# Mutational analysis of a minibinder against RsmD

The target is 16S rRNA (guanine(966)-N(2))-methyltransferase RsmD from Eggerthellales.

Target sequence: MRVIAGEYRGRPLKALKGDATRPTTDRVKEALMSKVFSTQGSLEDCCVLDAFAGTGALGIEALSRGASFVIFCDKSSEANMIISENLRAVKAESSRYQLLKMDSLSLSSSVIKKQIDLVFFDPPYAVSPREVMAIAKGYFEKGILKEDALLCYELAKTSKPELVQAINALEWAIVSSKDYGETSIALIRKDAQ

Starting binder sequence: PEKLTLEEALARALELAAGGYIVDVVLIPNEQGDRYSNVWISYIRAEDPDDEDAADSVVFPLR

Here is the predicted structure of the unmutated complex.
């Protein structure tokens, strides 16, 4: 796995145990970032949350492409060690990130350094779209997310109906989406414009 | 916000197919399961249907 573009382009990233079997991951990351840029524009002055950070690959890609600050959140000790090693390997400045070993459900405005403009949700498959949207709703209610924050959610294609049902119940909007094999990427905002 | 009828949403999918796309259409039931609330349309160029490049998508509310 490597950083695809930007300041850290081509720098190798360590993977989590059991993750190494996904050879199309770099293409999915590129397409995800392309959708984010076409929707959000520049990441300059943008604070990003990688809510189920894993290796930190999405958050590190955002740093490489100009995000001013990235918060990495993962409850796993193994994940936190790998994120720290990857940040060191790409020589990320410590002033540009915050690494939090905690459950993303437990995030509060008291523990984060900056309010968030963009959230990556790439949770384990056991976490349903309804649960992810409930987490996001909680983030808005707690003041963690800016009102115009963009949510970027990677989900299984079979989960599309449940996602749309959750979005409709919240009166939120899917503003953009893209499909890759059995995976879908949905960009979501709180208000339908 | 503008909603489409099912017929209008399907017409959009047909226009894409006529334009050279392979099109996939997913009808989304409401929570009660008694009607469809949305249509999710995915499309990719037919000239290379085995290409692993991302398919674009749009989601329409239905009226």
């Amino acid at each position: 796995m490597r950083v695809i573009a930007g300041e850290y382009r081509g720098r190798p990233l360590k993977a989590l145990k059991g993750d190494a079997t996904r050879p199309t991951t770099d293409r999915v990351k590129e397409a995800l970032m392309s959708k984010v840029f076409s929707t959000q524009g520049s990441l300059e002055d943008c604070c990003v949350l990688d809510a189920f950070a894993g290796t930190g690959a999405l958050g590190i890609e955002a740093l490489s492409r100009g995000a001013s600050f990235v918060i990495f959140c993962d409850k796993s000790s193994e994940a936190n060690m790998i994120i720290s090693e990857n940040l060191r390997a790409v020589k990320a400045e410590s002033s540009r990130y915050q690494l939090l070993k905690m459950d993303s459900l437990s995030l509060s405005s008291s523990v984060i350094k900056k309010q968030i403009d963009l959230v990556f949700f790439d949770p384990p498959y056991a976490v349903s779209p309804r649960e992810v949207m409930a987490i996001a709703k909680g983030y808005f209610e707690k003041g963690i997310l800016k009102e115009d924050a963009l949510l970027c959610y990677e989900l299984a294609k079979t989960s599309k109906p449940e996602l749309v049902q959750a979005i409709n119940a919240l009166e939120w909007a899917i503003v953009s989406s893209k499909d890759y094999g059995e995976t879908s990427i949905a960009l979501i905002r709180k208000d339908a414009q | 916000p503008e909603k489409l009828t099912l017929e209008e949403a399907l017409a959009r999918a047909l226009e894409l197919a006529a334009g050279g796309y392979i099109v996939d259409v997913v009808l989304i039931p409401n929570e009660q399961g008694d009607r469809y609330s949305n249509v999710w349309i995915s499309y990719i160029r037919a000239e290379d249907p085995d290409d692993e490049d991302a398919a674009d998508s749009v989601v329409f509310p239905l009226r």

All structures and binding outcomes described here are computed, and none has been measured.

## p.Tyr36Leu

In terms of predicted binding, p.Tyr36Leu is neither a gain nor a loss relative to the starting design, which remains the incumbent, the best design so far. Neither tyrosine nor leucine at this binder loop position keeps contact with the target.

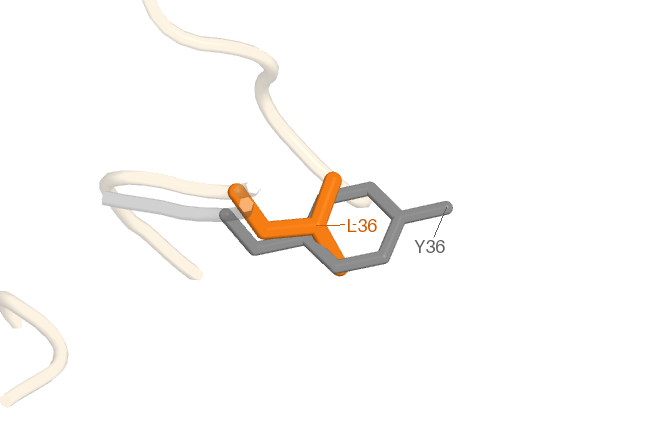
Close-up of p.Tyr36Leu, with the old side chain gray and the new one orange; target residues, otherwise blue, are too distant to appear. These views use one predicted model apiece and draw its polar contacts as dashes; the description keeps to bonds found in a majority of the models.

## p.Ala54Arg/p.Val59Leu

Following p.Ala54Arg/p.Val59Leu, predicted binding is reduced, and the incumbent stands. On the binder's third strand, Ala54 rests against target Lys178 and Tyr180, and Val59 against target Ile174. The variant cannot be placed reliably. An arginine beside target Lys178 may be repelled, but its effect cannot be separated from that of the larger leucine.

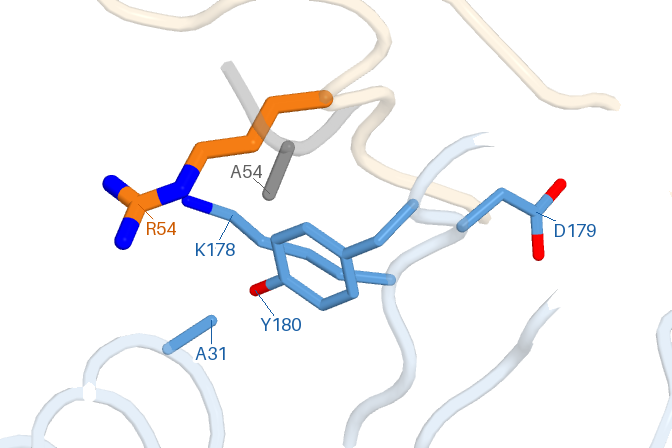
The p.Ala54Arg mutation with target Ala31, Lys178, Asp179 and Tyr180.

## p.Glu31Tyr

The p.Glu31Tyr mutation seems to hurt modelled binding and is not kept. Glu31, in a binder loop, forms a salt bridge with target Arg130 and touches target Gln165. Tyrosine lacks the charge for that bridge, a plausible cost, although the variant's own position on the target is uncertain.

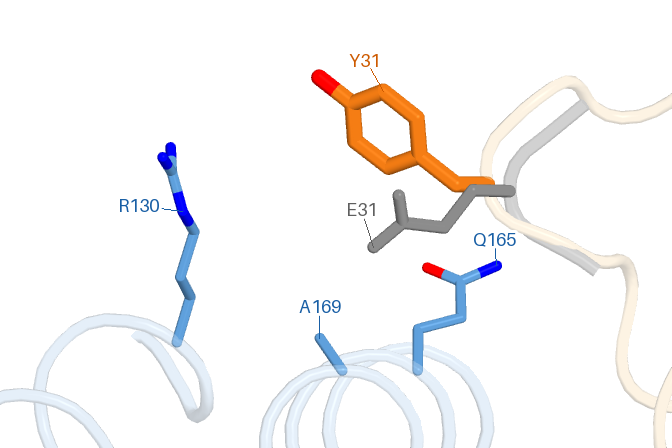
The p.Glu31Tyr mutation with target Arg130, Gln165 and Ala169.

## p.Ile28Phe

Versus the incumbent, the p.Ile28Phe variant is predicted to be much the weaker binder and is discarded. Ile28, on the binder's first strand, lies against Pro161 and Val164 of a target helix. With phenylalanine, no dependable binding arrangement emerges. Both residues are hydrophobic, which suggests that this patch selects for shape and accommodates a broad ring poorly.

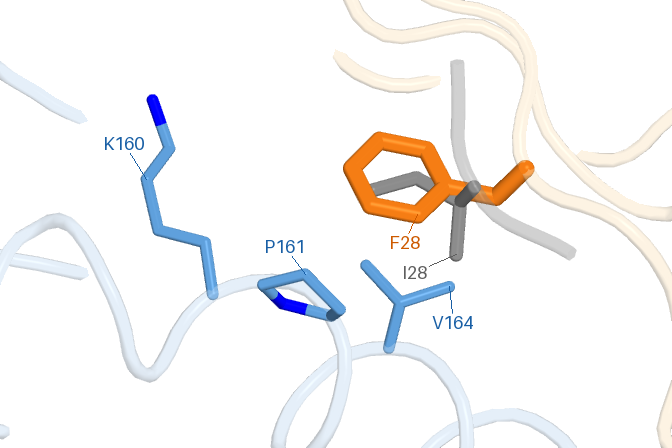
The p.Ile28Phe mutation with target Lys160, Pro161 and Val164.

## p.Asn38Trp/p.Trp40Gln

In terms of predicted binding, p.Asn38Trp/p.Trp40Gln is a large step backward, and the incumbent stays. On the binder's second strand, Asn38 touches target Val164 and hydrogen-bonds to target Asn168, while Trp40 spans target Lys160, Val164, Ile174 and Ser177. The variant has no reliable placement. Exchanging the positions of amide and aromatic ring may sacrifice both the hydrogen bond and broad nonpolar contact, though neither mutation is isolated.

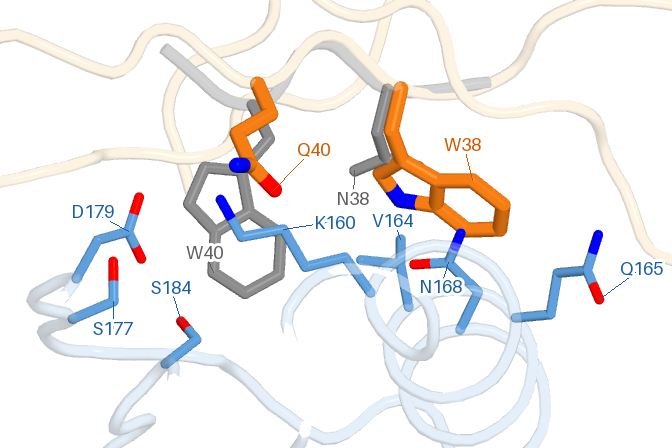
The p.Asn38Trp/p.Trp40Gln variant laid onto the earlier design's pose, with target residues including Lys160, Val164, Asn168 and Ser177.

## p.Glu52Asp/p.Ala54Val

Following p.Glu52Asp/p.Ala54Val, predicted binding is enhanced, and this variant becomes the incumbent. Binder loop residue Glu52 only grazes target Thr24, Arg27 and Tyr180, and Asp52 makes no lasting contact. Binder Val54 retains alanine's contacts with target Lys178 and Tyr180 and also reaches target Ala31.

The added nonpolar contact may explain the gain, but the mutations are not tested separately. The gain comes despite two apparent costs: binder Asp51 loses its salt bridge to target Arg27, and binder Asp24 approaches the like charge of target Asp179.

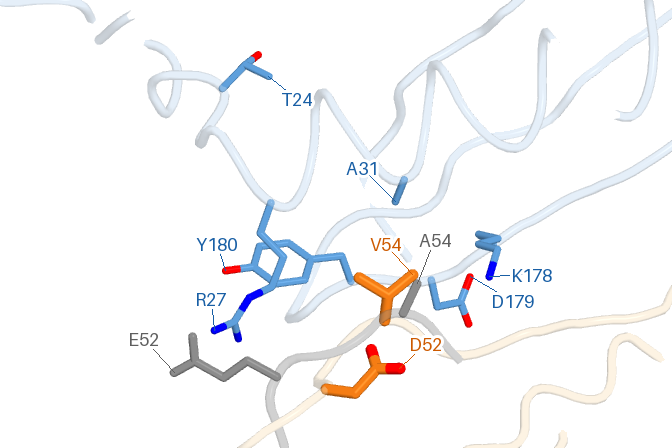
The p.Glu52Asp/p.Ala54Val mutations with target residues including Arg27, Ala31, Lys178 and Tyr180.

## p.Ile28Val/p.Glu31Arg

The p.Ile28Val/p.Glu31Arg pair seems to hurt computed binding severely and is dropped. Valine shortens the binder side chain that meets target Pro161 and Val164, while arginine puts a positive charge where glutamate paired with target Arg130. Either could be responsible, and the modelled complex is too uncertain to distinguish them.

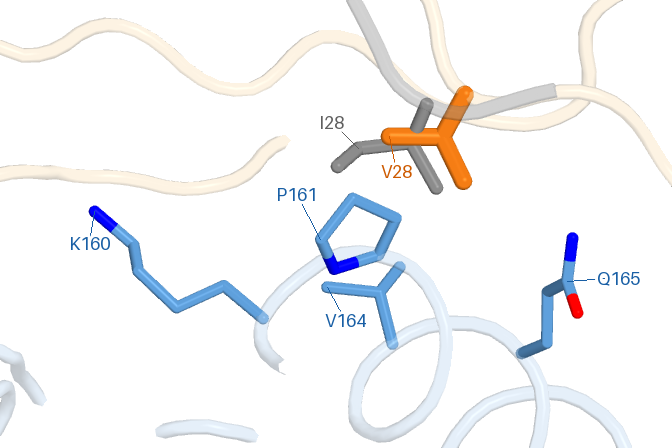
The p.Ile28Val mutation with target Lys160, Pro161, Val164 and Gln165.

## p.Val54Asp

Versus the incumbent, the p.Val54Asp variant is expected to be the weaker binder, so valine stays. Binder Asp54 still touches target Lys178 and Tyr180 and adds a salt bridge to that lysine, but no longer reaches target Ala31. Binder Asp24 also ceases to crowd target Asp179. Since the charge changes look favorable, the loss may reflect reduced nonpolar contact and the cost of stripping water from a short, charged side chain.

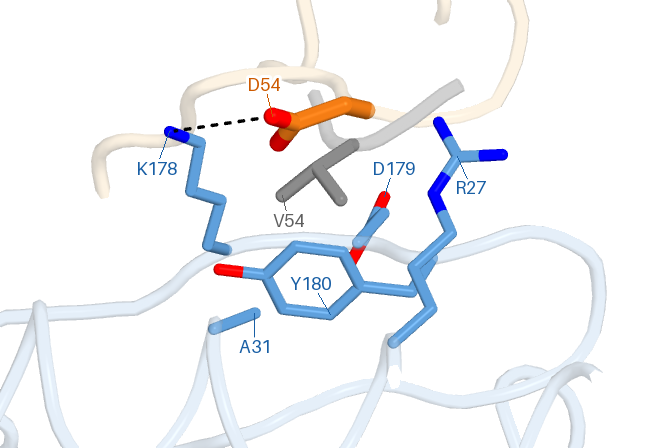
The p.Val54Asp mutation with target Arg27, Ala31, Lys178, Asp179 and Tyr180.

## p.Val23Thr

In terms of predicted binding, p.Val23Thr is a large improvement and is carried forward. Position 23, on the binder's first strand, has no persistent target contact before or after. Elsewhere, binder Asp51 regains its salt bridge to target Arg27, binder Ser57 gains a backbone hydrogen bond to target Ser177, and binder Asp24 is no longer close to target Asp179. Binder Val54 gives up its contact with target Ala31. Threonine may therefore act indirectly, by adjusting how the strands sit on the target, although the contacts do not show how.

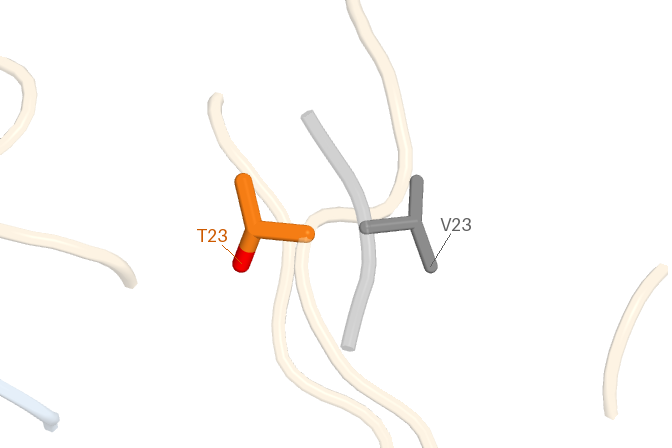
The p.Val23Thr mutation, with no target residue near enough to draw.

## p.Asp56Arg

Following p.Asp56Arg, predicted binding is essentially unaltered, and the incumbent is retained. Asp56, on the binder's third strand, forms salt bridges with target Lys35 and Lys178, whereas arginine merely brushes the latter. Binder Asp53 gains a contact with target Arg27. Tolerance of this charge reversal suggests that the bridges bring little net benefit, as is common where water competes for charged groups.

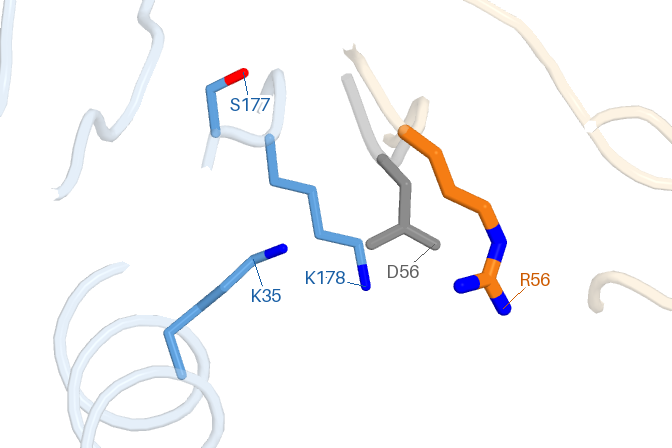
The p.Asp56Arg mutation with target Lys35, Ser177 and Lys178.

## p.Trp40Glu/p.Ser57His

The p.Trp40Glu/p.Ser57His pair appears to damage predicted binding greatly and is not adopted. Binder Trp40 covers target Lys160, Leu163, Val164, Ile174 and Ser177, while Ser57, on the binder's third strand, hydrogen-bonds to target Ser177 through both backbone and side chain. No trustworthy complex is obtained for the variant. Glutamate is probably ill suited to the largely nonpolar patch, and histidine may be too bulky to replace serine, but their shares of the loss are unknown.

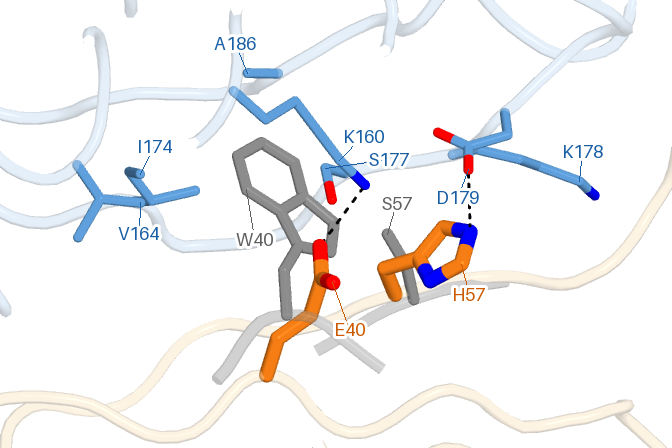
The p.Trp40Glu/p.Ser57His mutations with target residues including Lys160, Val164, Ile174 and Ser177.

## p.Ala55Arg/p.Ser57Ala

Versus the incumbent, the p.Ala55Arg/p.Ser57Ala variant is predicted to bind far more weakly and is set aside. Backbone pairing survives, from binder position 55 to target Asp179 and from binder position 57 to target Ser177. Binder Ala57 touches that serine but lacks the hydroxyl for side-chain hydrogen bonds, and binder Val26 loses contact with target Pro161. Backbone pairing alone thus appears insufficient, whether the loss stems from the missing hydroxyl, the bulky arginine or both.

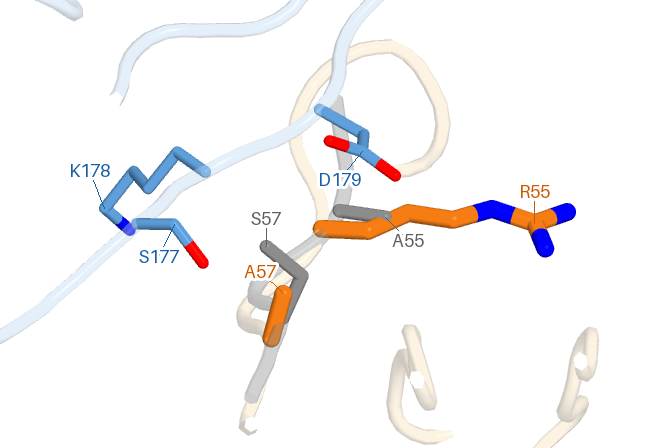
The p.Ala55Arg/p.Ser57Ala mutations with target Ser177, Lys178 and Asp179.

## p.Asp51Trp

In terms of modelled binding, p.Asp51Trp is a large step backward, so aspartate is kept. Asp51, in a binder loop, forms a salt bridge with target Arg27, whereas tryptophan finds no stable partner. The backbone hydrogen bond from binder Asp53 to target Gly181 also disappears, as does the contact of binder Val26 with target Pro161. The aspartate may therefore help hold its loop against the target in this incumbent.

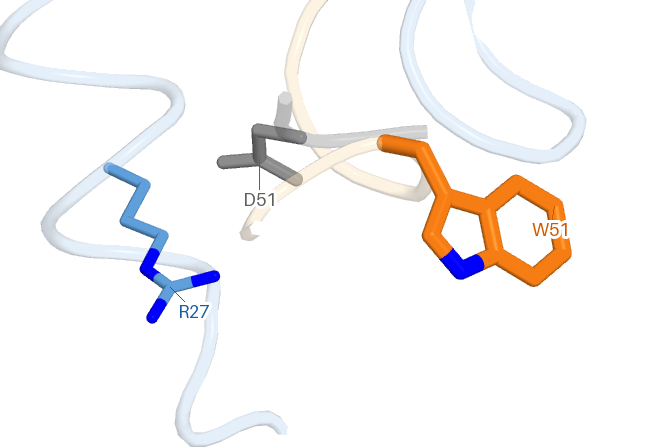
The p.Asp51Trp mutation with target Arg27.

## p.Tyr21Arg

Following p.Tyr21Arg, predicted binding is enhanced, and the variant becomes the incumbent. Neither residue at this position on the binder's first strand steadily engages the target. The only contact change is that binder Val26 parts from target Pro161, so the contacts do not explain the gain. That same separation is consequently a weak explanation for the preceding losses.

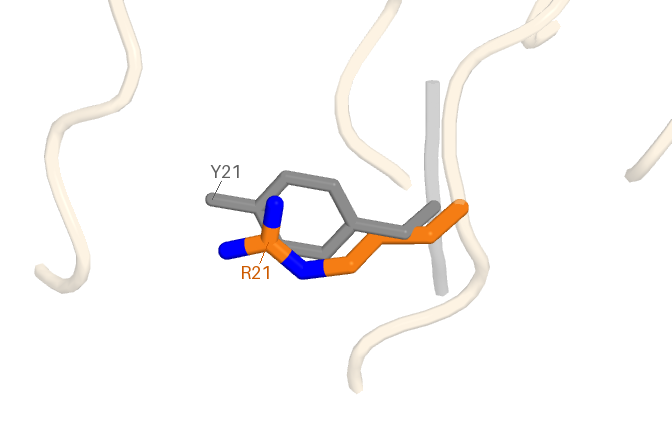
The p.Tyr21Arg mutation, with no target residue within drawing distance.

## p.Pro1His/p.Val54Glu

The p.Pro1His/p.Val54Glu pair seems to do little to predicted binding and is not carried forward. At the binder's terminus, proline has no lasting contact and histidine only skims target Gln193. Binder Glu54 keeps valine's contact with target Tyr180, lies along target Lys178, and forms salt bridges with target Arg27 and Lys178. The bridge from binder Glu31 to target Arg130, absent in the incumbent, also returns.

Glutamate's longer chain may preserve nonpolar contact better than aspartate does, though the two are tested in different backgrounds. In neither variant do added salt bridges bring a predicted gain.

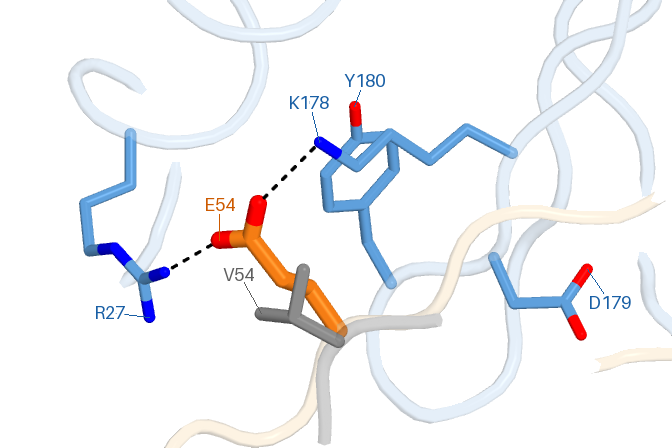
The p.Val54Glu mutation with target Arg27, Lys178, Asp179 and Tyr180.

## p.Tyr36Leu in the updated background

Versus the incumbent, the p.Tyr36Leu variant is predicted to be about as good a binder, and tyrosine stays. This binder loop position again makes no sustained target contact with either side chain. Binder Val26 regains its contact with target Pro161, without evident benefit.

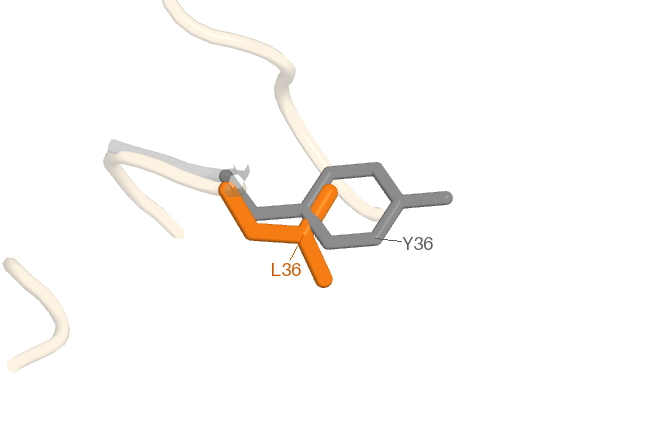
The p.Tyr36Leu mutation, with no target residue close enough to show.

## The resulting design and what the predictions favor

The best design carries p.Tyr21Arg/p.Val23Thr/p.Glu52Asp/p.Ala54Val. It is predicted to bind far better than the starting design, and its interface is modelled with confidence.

Final binder sequence: PEKLTLEEALARALELAAGGRITDVVLIPNEQGDRYSNVWISYIRAEDPDDDDVADSVVFPLR

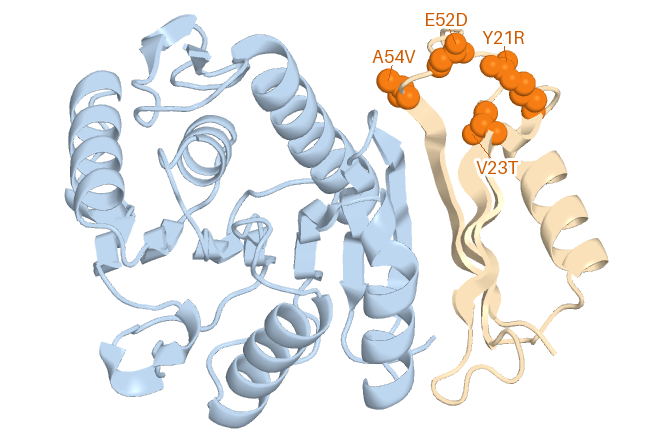
The whole final complex, with the target pale blue, the binder pale orange and side chains that differ from the start as orange spheres.

The predictions favor a binder that covers the target's nonpolar patch at Pro161, Leu163, Val164 and Ile174. The binder does so with a branched aliphatic Ile28, a large aromatic Trp40 and a compact Val59, while the amide of its Asn38 hydrogen-bonds to target Asn168. Alongside, the backbones of binder Asp53, Ala55 and Ser57 pair with target Gly181, Asp179 and Ser177, respectively. Here the favored binder has a small residue at 55, a small hydroxyl-bearing one at 57, valine at 54 against target Tyr180, and an acid at 51 facing target Arg27. Binder Thr23 and Arg21 improve predicted binding without steady contacts of their own.

The predictions argue against binder Phe28, Tyr31, Trp51 and Asp54. With less certainty, because the mutations are paired, they also disfavor replacing binder Trp40 or Ser57. Salt bridges are best judged individually: replacing binder Asp51 is costly, reversing the charge of binder Asp56 is tolerated, and adding bridges at binder position 54 brings no predicted advantage over valine.